# Designing a nanobody against a Collimonas response regulator receiver domain-containing protein

Target sequence: MNTIAELSILIVEDHPLQQKLLAEQLHRWGCHSVVVANDGVEAIEVMARLPVDVVFCDINMPNMNGSRFAVRQAELARNAGQALPMLVWMSSDERKVLDLHIMLAREAGFPHVCAYSKPPTASTVLQILRNVLLFKEGRVV

Starting nanobody, numbered sequentially along its chain: QVQLQESGGGLVQPGGSLRLSCAASGSISRFLSIGWYRQPPGKQREWVATIFRKGITNYADSVKGRFAISRDNAKNTVYLQMNDLKPEDTAVYYCNAFKGGEESWGQGTQVTVSS

Computed backbone of the complex, before any changes:
Amino acid sequence: MNTIAELSILIVEDHPLQQKLLAEQLHRWGCHSVVVANDGVEAIEVMARLPVDVVFCDINMPNMNGSRFAVRQAELARNAGQALPMLVWMSSDERKVLDLHIMLAREAGFPHVCAYSKPPTASTVLQILRNVLLFKEGRVV
Amino acid sequence: QVQLQESGGGLVQPGGSLRLSCAASGSISRFLSIGWYRQPPGKQREWVATIFRKGITNYADSVKGRFAISRDNAKNTVYLQMNDLKPEDTAVYYCNAFKGGEESWGQGTQVTVSS
């Protein structure tokens, strides 16, 4: 996939309004392959059945929080010989909390992790999508 | 909690078509995903196709271009249209649904592709 429109995107977010806001921003940038998971358990099922280029994930979620999701998904991907997508943390937390979660996800095995305050601006979302394209071009063989 | 009932299996010649149905006991609009799996004779169950609640689909490589999964929320039913069937497609086909962290399975329907 070489365009924003071709990206496969997973949103992991339990709040319905936040799900809709981000999905609408993605649709406005031309993304149409957008799946929404309400928690880490649903996110794992999506990633088992669908190639995903980028995950936008809330850190604080019921059932399975973002860091537990990241650790579990990295383990599953490793066992299955599957590549991991770019991971984008979304949070209202302070930057130092975000940096901790970035470090933890990288240690779990995600090759590209970044974090942004919720809600991300439309320009921030576009920049993230452009970075996903760059990441995919370096990993598509 | 959710009950799934498959139908539409049968005996078909190679190159033929079948449409499988999976009827759910409740609304499918809230399910994360509904999928089809199959168990060929003497083999482990394998994934075939999945449709997510927003309509995004994916397929196993062995069936891409021949099978199409679709959903009808008003009827609480998911379909698997199987075209250009081959003897290798012979299996018991199972419907599977994922909702709220829980899986549900149907009882299966036999598809036999034989000349």
């Amino acid at each position: 996939m070489n365009t924003i429109a071709e990206l496969s995107i997973l949103i992991v977010e339990d709040h319905p309004l936040q799900q809709k806001l981000l999905a609408e921003q993605l649709h406005r940038w031309g993304c149409h392959s957008v799946v929404v998971a309400n928690d880490g358990v649903e996110a794992i099922e999506v990633m088992a059945r669908l190639p995903v280029d980028v995950v936008f994930c809330d850190i604080n979620m019921p059932n399975m929080n973002g860091s537990r999701f990241a650790v579990r998904q990295a383990e599953l991907a490793r066992n299955a010989g599957q590549a991991l997508p770019m991971l984008v943390w979304m949070s209202s937390d302070e930057r130092k909390v975000l940096d901790l979660h970035i470090m933890l996800a990288r240690e779990a095995g995600f090759p590209h992790v970044c974090a942004y305050s919720k809600p991300p601006t439309a320009s921030t979302v576009l920049q993230i999508l452009r970075n996903v394209l760059l990441f995919k071009e370096g990993r598509v063989v | 909690q959710v009950q799934l009932q498959e139908s539409g299996g049968g005996l078909v010649q190679p190159g033929g078509s079948l449409r499988l149905s999976c009827a759910a006991s409740g609304s499918i609009s809230r399910f994360l995903s509904i999928g089809w799996y199959r168990q060929p004779p003497g083999k482990q169950r394998e994934w075939v196709a999945t449709i997510f609640r927003k309509g995004i689909t994916n397929y196993a490589d062995s069936v891409k271009g021949r099978f199409a999964i679709s959903r009808d929320n008003a009827k609480n039913t998911v379909y698997l249209q199987m075209n250009d069937l081959k003897p290798e497609d012979t299996a018991v086909y199972y419907c599977n649904a994922f909702k709220g962290g829980e899986e549900s399975w149907g009882q299966g329907t036999q598809v036999t592709v034989s000349s």

Every structure and binding effect described here comes from computation, not measurement.

## p.Arg53Asn, p.Asn58Asp, p.Gly100Arg

Binder Arg53 and Asn58 hydrogen-bond to the target backbone at Val36 and Arg49, respectively. Arg53 also pairs with target Glu42, which binder Gly100 grazes. How does this variant compare with the starting design in affinity?

Result: It is predicted to fall short, so the start remains the working design. No reliable pose emerges, perhaps because those polar anchors are disturbed.

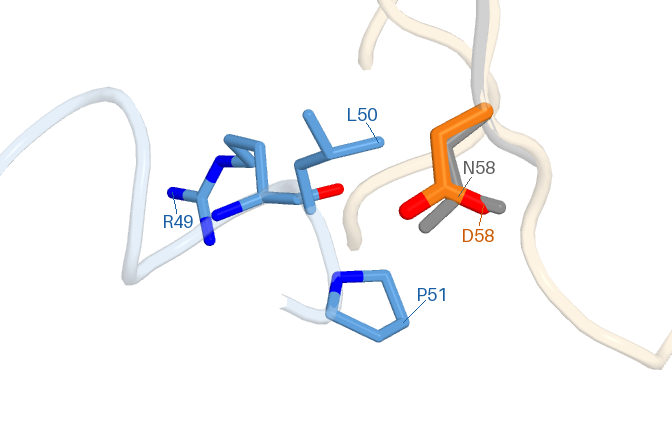
p.Asn58Asp overlaid on the earlier pose near target Arg49 and Leu50, with the old side chain gray, the new orange and target residues blue. Here and below, any dashes link polar atoms that lie close in one sampled model; the text counts only contacts that most of the models share.

## p.Ile56Val, p.Asn58Ser, p.Phe98Gly

Binder Ile56 lies against target Ser33, Val34, Val35 and Leu50, Asn58 holds the target's Arg49 backbone, and Phe98 covers target Val41, Glu42 and Glu45. Do these mutations weaken or strengthen the grip?

Result: They weaken the predicted grip and are dropped. The binder's placement is uncertain; shrinking three side chains together may remove too much packing.

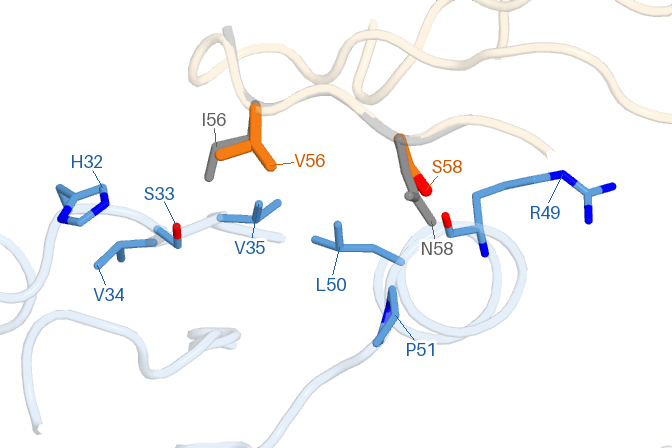
p.Ile56Val and p.Asn58Ser on the earlier pose, near target Val35 and Leu50.

## p.Lys54Glu, p.Phe98Lys

Binder Lys54 only brushes Val34 on a target strand, while Phe98 rests on the target helix carrying Glu42 and Glu45. How does affinity change?

Result: Predicted affinity rises greatly, and this becomes the working design. Glu54 packs against target Val35 and Val36 and hydrogen-bonds to the latter's backbone. Lys98 scarcely reaches target Glu45, but binder Gly101 gains a backbone hydrogen bond there. A firmer hold on the strand may explain the gain, though either mutation could contribute.

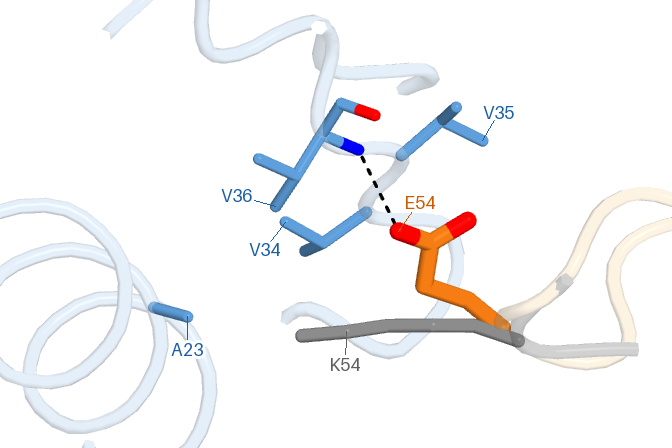
p.Lys54Glu beside target Val34, Val35 and Val36.

## p.Leu32Tyr, p.Arg53Leu, p.Thr57Val

Binder Leu32, in CDR1, sits against target Glu42, Glu45 and Val46. Arg53 links target Val36 and Glu42, and Thr57 skims target Leu50. What is the binding outcome?

Result: A large predicted reduction, so the working design stands. No dependable pose is found; tyrosine may crowd the helix, and leucine cannot supply arginine's polar bonds.

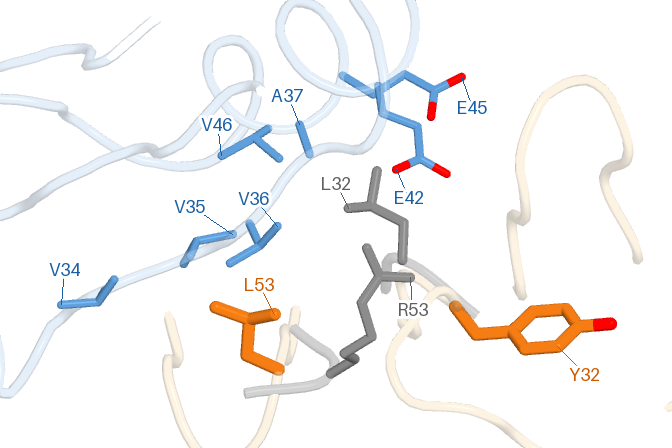
p.Leu32Tyr and p.Arg53Leu on the earlier pose, near target Val36, Glu42 and Val46.

## p.Phe52Leu, p.Glu54Val, p.Asn58Asp

In the binder's CDR2, Phe52 covers target Val35, Val46 and Leu50, while Glu54 and Asn58 bond to target backbone. How does this variant compare with the working design?

Result: It falls far short in predicted affinity and is set aside. The pose is unresolved, plausibly because hydrophobic packing and hydrogen bonding suffer together.

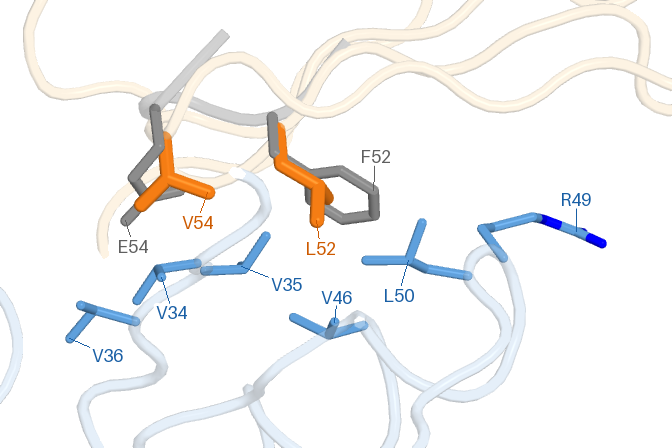
p.Phe52Leu and p.Glu54Val on the earlier pose, near target Val35, Val36 and Val46.

## p.Ser33Trp, p.Lys99Arg

Binder Ser33 has no stable contact, and Lys99, in CDR3, grazes target Glu42. Does this pair weaken or strengthen the grip?

Result: It weakens the modelled grip and is not kept. Trp33 meets target Arg49, and binder Lys98 pairs with target Glu45, but Arg99 finds no partner. Binder Trp47 loses target Arg49, and Gly101 its bond to target Glu45; these losses may outweigh the gains.

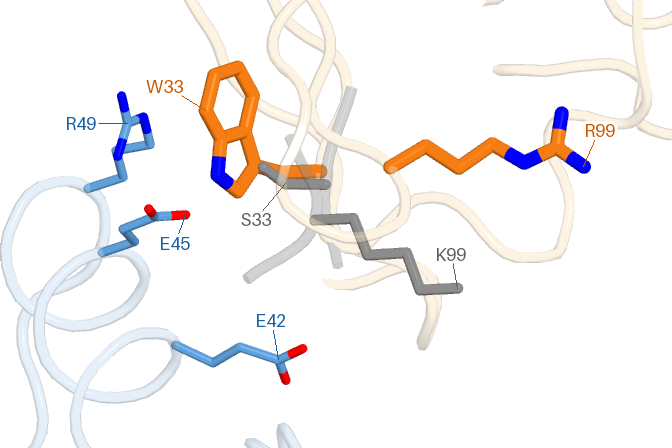
p.Ser33Trp and p.Lys99Arg beside target Glu42, Glu45 and Arg49.

## p.Ser33Trp, p.Ile56Val, p.Lys98Gly

Binder Ser33 is unengaged, Ile56 touches target Ser33, Val35 and Leu50, and Lys98 brushes target Glu45. How do these mutations change affinity?

Result: They raise predicted affinity and are carried forward. Trp33 lies against target Arg49 and hydrogen-bonds to target Glu45, while Val56 keeps isoleucine's partners. Binder Gly100 gains a backbone bond to target Glu45, and Glu103 a salt bridge to target Arg49. Glycine at 98 may make room for tryptophan, which would explain why mutations from losing variants succeed together.

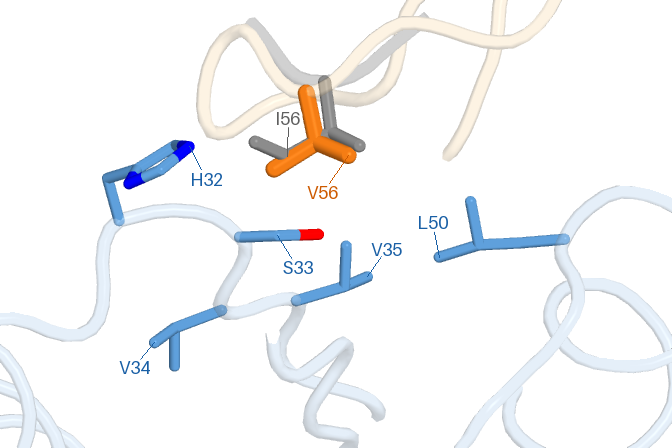
p.Ile56Val beside target Ser33, Val35 and Leu50.

## p.Phe52Ile, p.Arg53Leu, p.Glu54Phe

Binder Phe52 spans target Val35, Val46, Arg49 and Leu50; Arg53 and Glu54 both bond to the target's Val36 backbone. What happens to binding?

Result: A steep predicted reduction, and the variant is discarded. Ile52 misses target Val46 and Arg49, Leu53 disengages, and Phe54 touches target Val36 without a hydrogen bond. Although rich in valine, this strand apparently needs polar partners for its backbone.

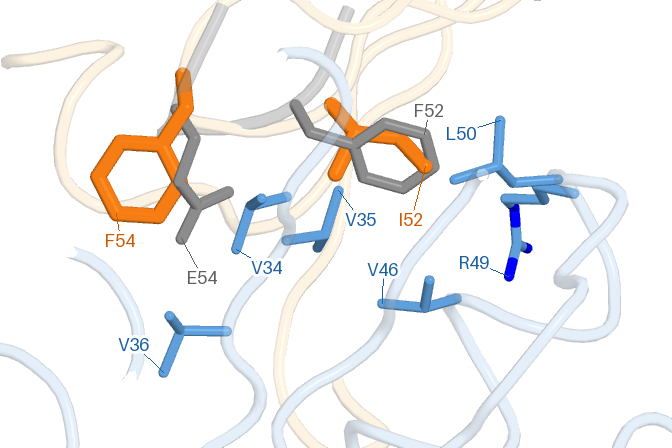
p.Phe52Ile and p.Glu54Phe beside target Val35, Val36 and Leu50.

## p.Trp33Asp, p.Lys99His, p.Gly100His

Binder Trp33 and Gly100 bond to target Glu45, and Lys99 skims target Glu42 and Glu45. How does this variant measure up against the working design?

Result: It falls far below it in computed affinity and is rejected. No trustworthy pose emerges; aspartate gives up the aromatic ring and may repel the helix's glutamates.

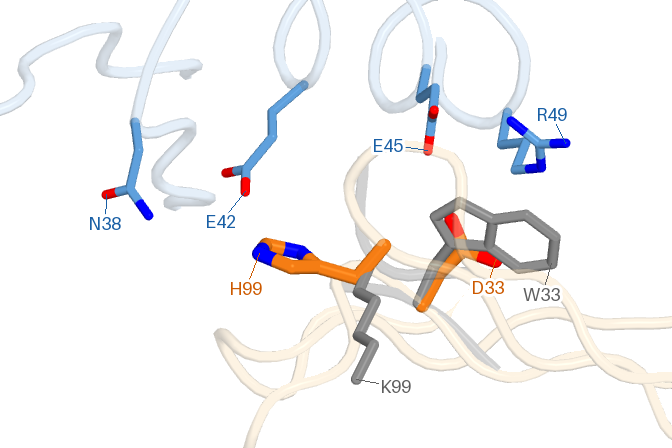
p.Trp33Asp and p.Lys99His on the earlier pose, near target Glu42, Glu45 and Arg49.

## p.Leu32Ile, p.Thr50Gln, p.Phe52Tyr

Binder Leu32 touches target Glu42 and Val46, Thr50 meets target Arg49, and Phe52 covers the hydrophobic patch. Does the grip weaken or strengthen?

Result: It is predicted to weaken sharply, so none is kept. With the placement uncertain, we can only infer that this patch tolerates altered shape or an added hydroxyl poorly.

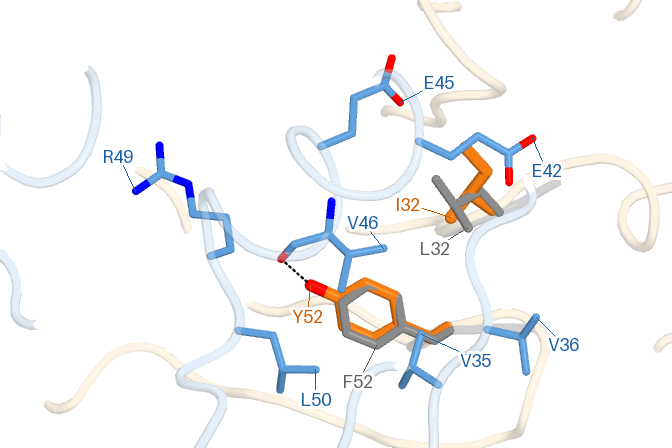
p.Phe52Tyr and p.Leu32Ile beside target Val35, Glu42 and Val46.

## p.Thr50Asp, p.Phe52Asn, p.Glu54Lys

Binder Thr50 and Phe52 both contact target Arg49, and Glu54 holds target Val35 and Val36. How does affinity respond?

Result: Predicted affinity drops greatly, and the working design stays. The pose is unresolved. Asparagine probably suits the hydrophobic patch badly, and lysine may forfeit the strand hydrogen bond.

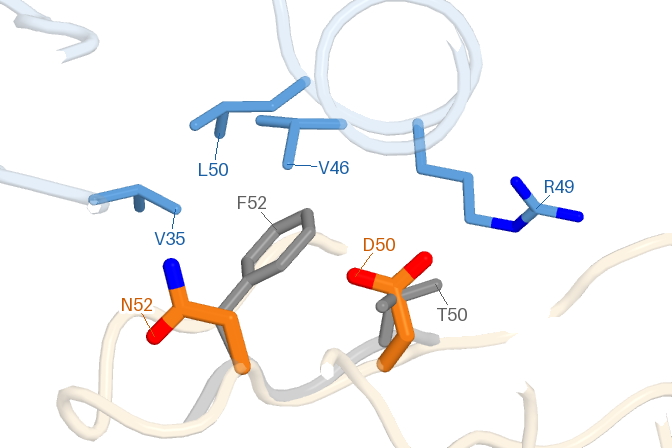
p.Phe52Asn and p.Thr50Asp on the earlier pose, near target Val46, Arg49 and Leu50.

## p.Lys99Arg, p.Glu102Arg, p.Glu103Asp

Binder Lys99 grazes target Glu42 and Glu45, Glu102 has no lasting contact, and Glu103 pairs with target Arg49. What is the binding outcome?

Result: A predicted improvement, giving a new working design. Arg99 packs against target Glu42 and takes over binder Arg53's salt bridge to it. Neither Arg102 nor Asp103 engages steadily. The new pairing may help, as may reduced negative charge, but neither effect is isolated, and Arg99 finds no partner in an earlier setting.

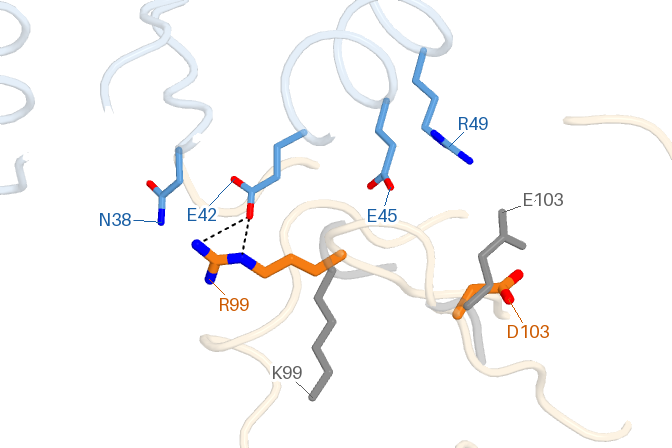
p.Lys99Arg and p.Glu103Asp beside target Glu42, Glu45 and Arg49.

## p.Ser29Thr, p.Trp33Phe, p.Arg99Lys

Binder Ser29 is unengaged, Trp33 contacts target Glu45 and Arg49, and Arg99 pairs with target Glu42. How does this variant compare in affinity?

Result: It is predicted to trail the working design and is dropped. Thr29 stays free, Phe33 packs but lacks tryptophan's hydrogen-bond donor, and Lys99 cedes target Glu42 to binder Arg53. Binder Asp103 also approaches target Glu45, so repulsion may compound the lost bonds.

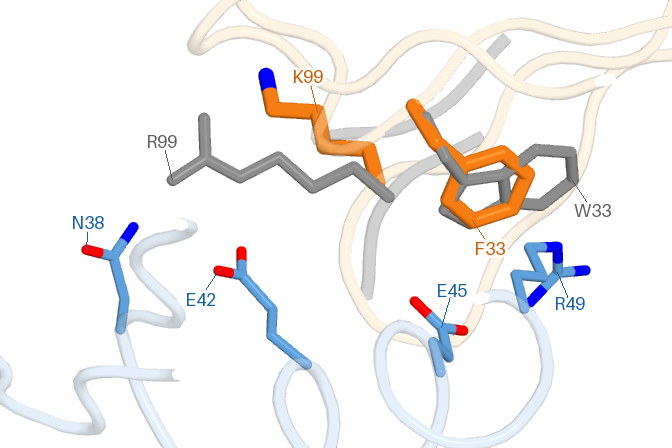
p.Trp33Phe and p.Arg99Lys beside target Glu42, Glu45 and Arg49.

## p.Trp33Ser, p.Val56Ile, p.Gly100Arg

Binder Trp33 and Gly100 hold target Glu45, while Val56 touches target Ser33, Val35 and Leu50. Do these mutations loosen or tighten the grip?

Result: They greatly loosen the modelled grip and are discarded. Ile56 keeps the same partners, and Arg100 forms salt bridges with target Asp39 and Glu42. However, the pose shifts, binder Ser33 is unengaged, and Arg99 loses target Glu42. The new bridges apparently cannot compensate.

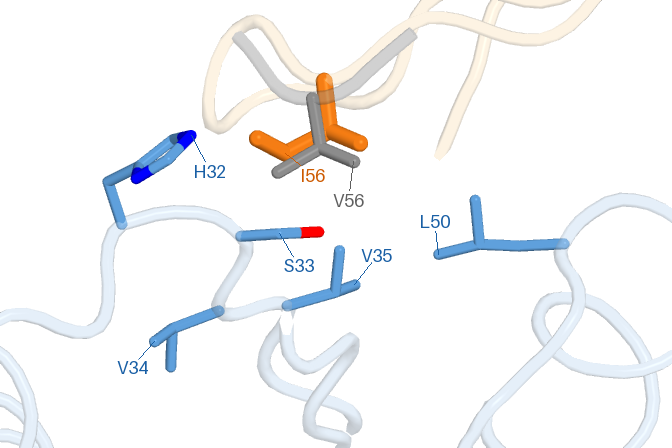
p.Val56Ile beside target Ser33, Val35 and Leu50.

## p.Arg99Thr, p.Gly100Ala

Binder Arg99 pairs with target Glu42, and Gly100 offers its backbone to target Glu45. How does this pair change affinity?

Result: It lowers predicted affinity and is not kept. Both new residues merely brush the helix. Losing those bonds probably costs more than binder Arg53 recovers by rejoining target Glu42.

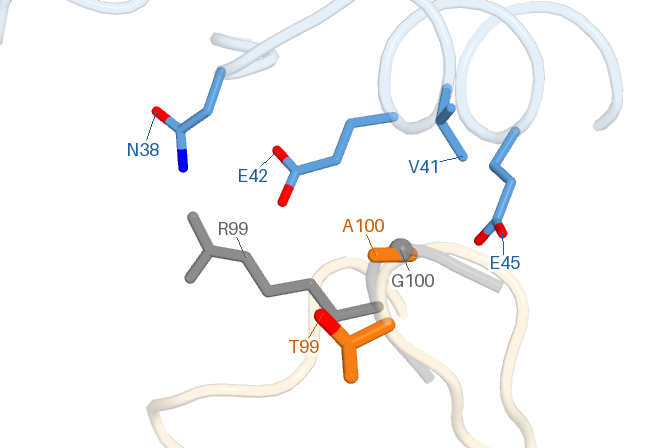
p.Arg99Thr and p.Gly100Ala beside target Val41, Glu42 and Glu45.

## p.Thr57Gln, p.Arg99Asn, p.Gly100Leu

Binder Thr57 skims target Leu50, while Arg99 and Gly100 hold the target helix's glutamates. What happens to binding?

Result: A large predicted reduction, leaving the working design unchanged. No reliable pose is found; asparagine removes the charge, and leucine may prevent a loop shape that glycine allows.

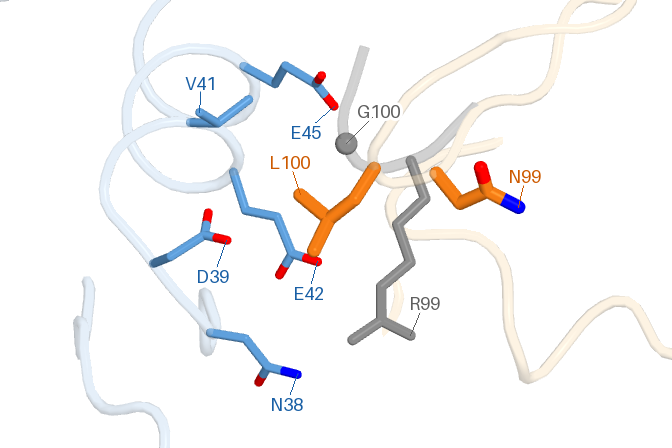
p.Gly100Leu and p.Arg99Asn on the earlier pose, near target Glu42 and Glu45.

## What this target wants from a binder

The best design, predicted to bind far better than the start, carries p.Ser33Trp, p.Lys54Glu, p.Ile56Val, p.Phe98Gly, p.Lys99Arg, p.Glu102Arg and p.Glu103Asp.

Final sequence: QVQLQESGGGLVQPGGSLRLSCAASGSISRFLWIGWYRQPPGKQREWVATIFREGVTNYADSVKGRFAISRDNAKNTVYLQMNDLKPEDTAVYYCNAGRGGRDSWGQGTQVTVSS

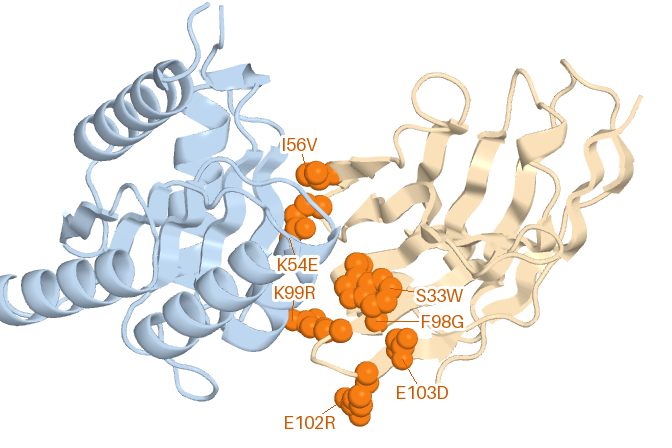
The final complex, with the target pale blue, the binder pale orange and side chains that differ from the start as orange spheres.

The predictions favor a hydrophobic center, with binder Phe52, Leu32 and Val56 covering target Val35, Val46 and Leu50. Around it they favor polar partners for exposed backbone: binder Arg53 and Glu54 at target Val36, and Asn58 at target Arg49.

Along the helix, they favor binder Trp33 and Thr50 against target Arg49, a positive Arg99 at target Glu42, and hydrogen bonds to target Glu45 from binder Trp33 and the backbones of Gly100 and Gly101.

Because mutations always come in groups, each preference is an inference. Still, the predictions argue against replacing binder Phe52, making positions 53 and 54 hydrophobic, putting an acid at 33, or adding a side chain at 100.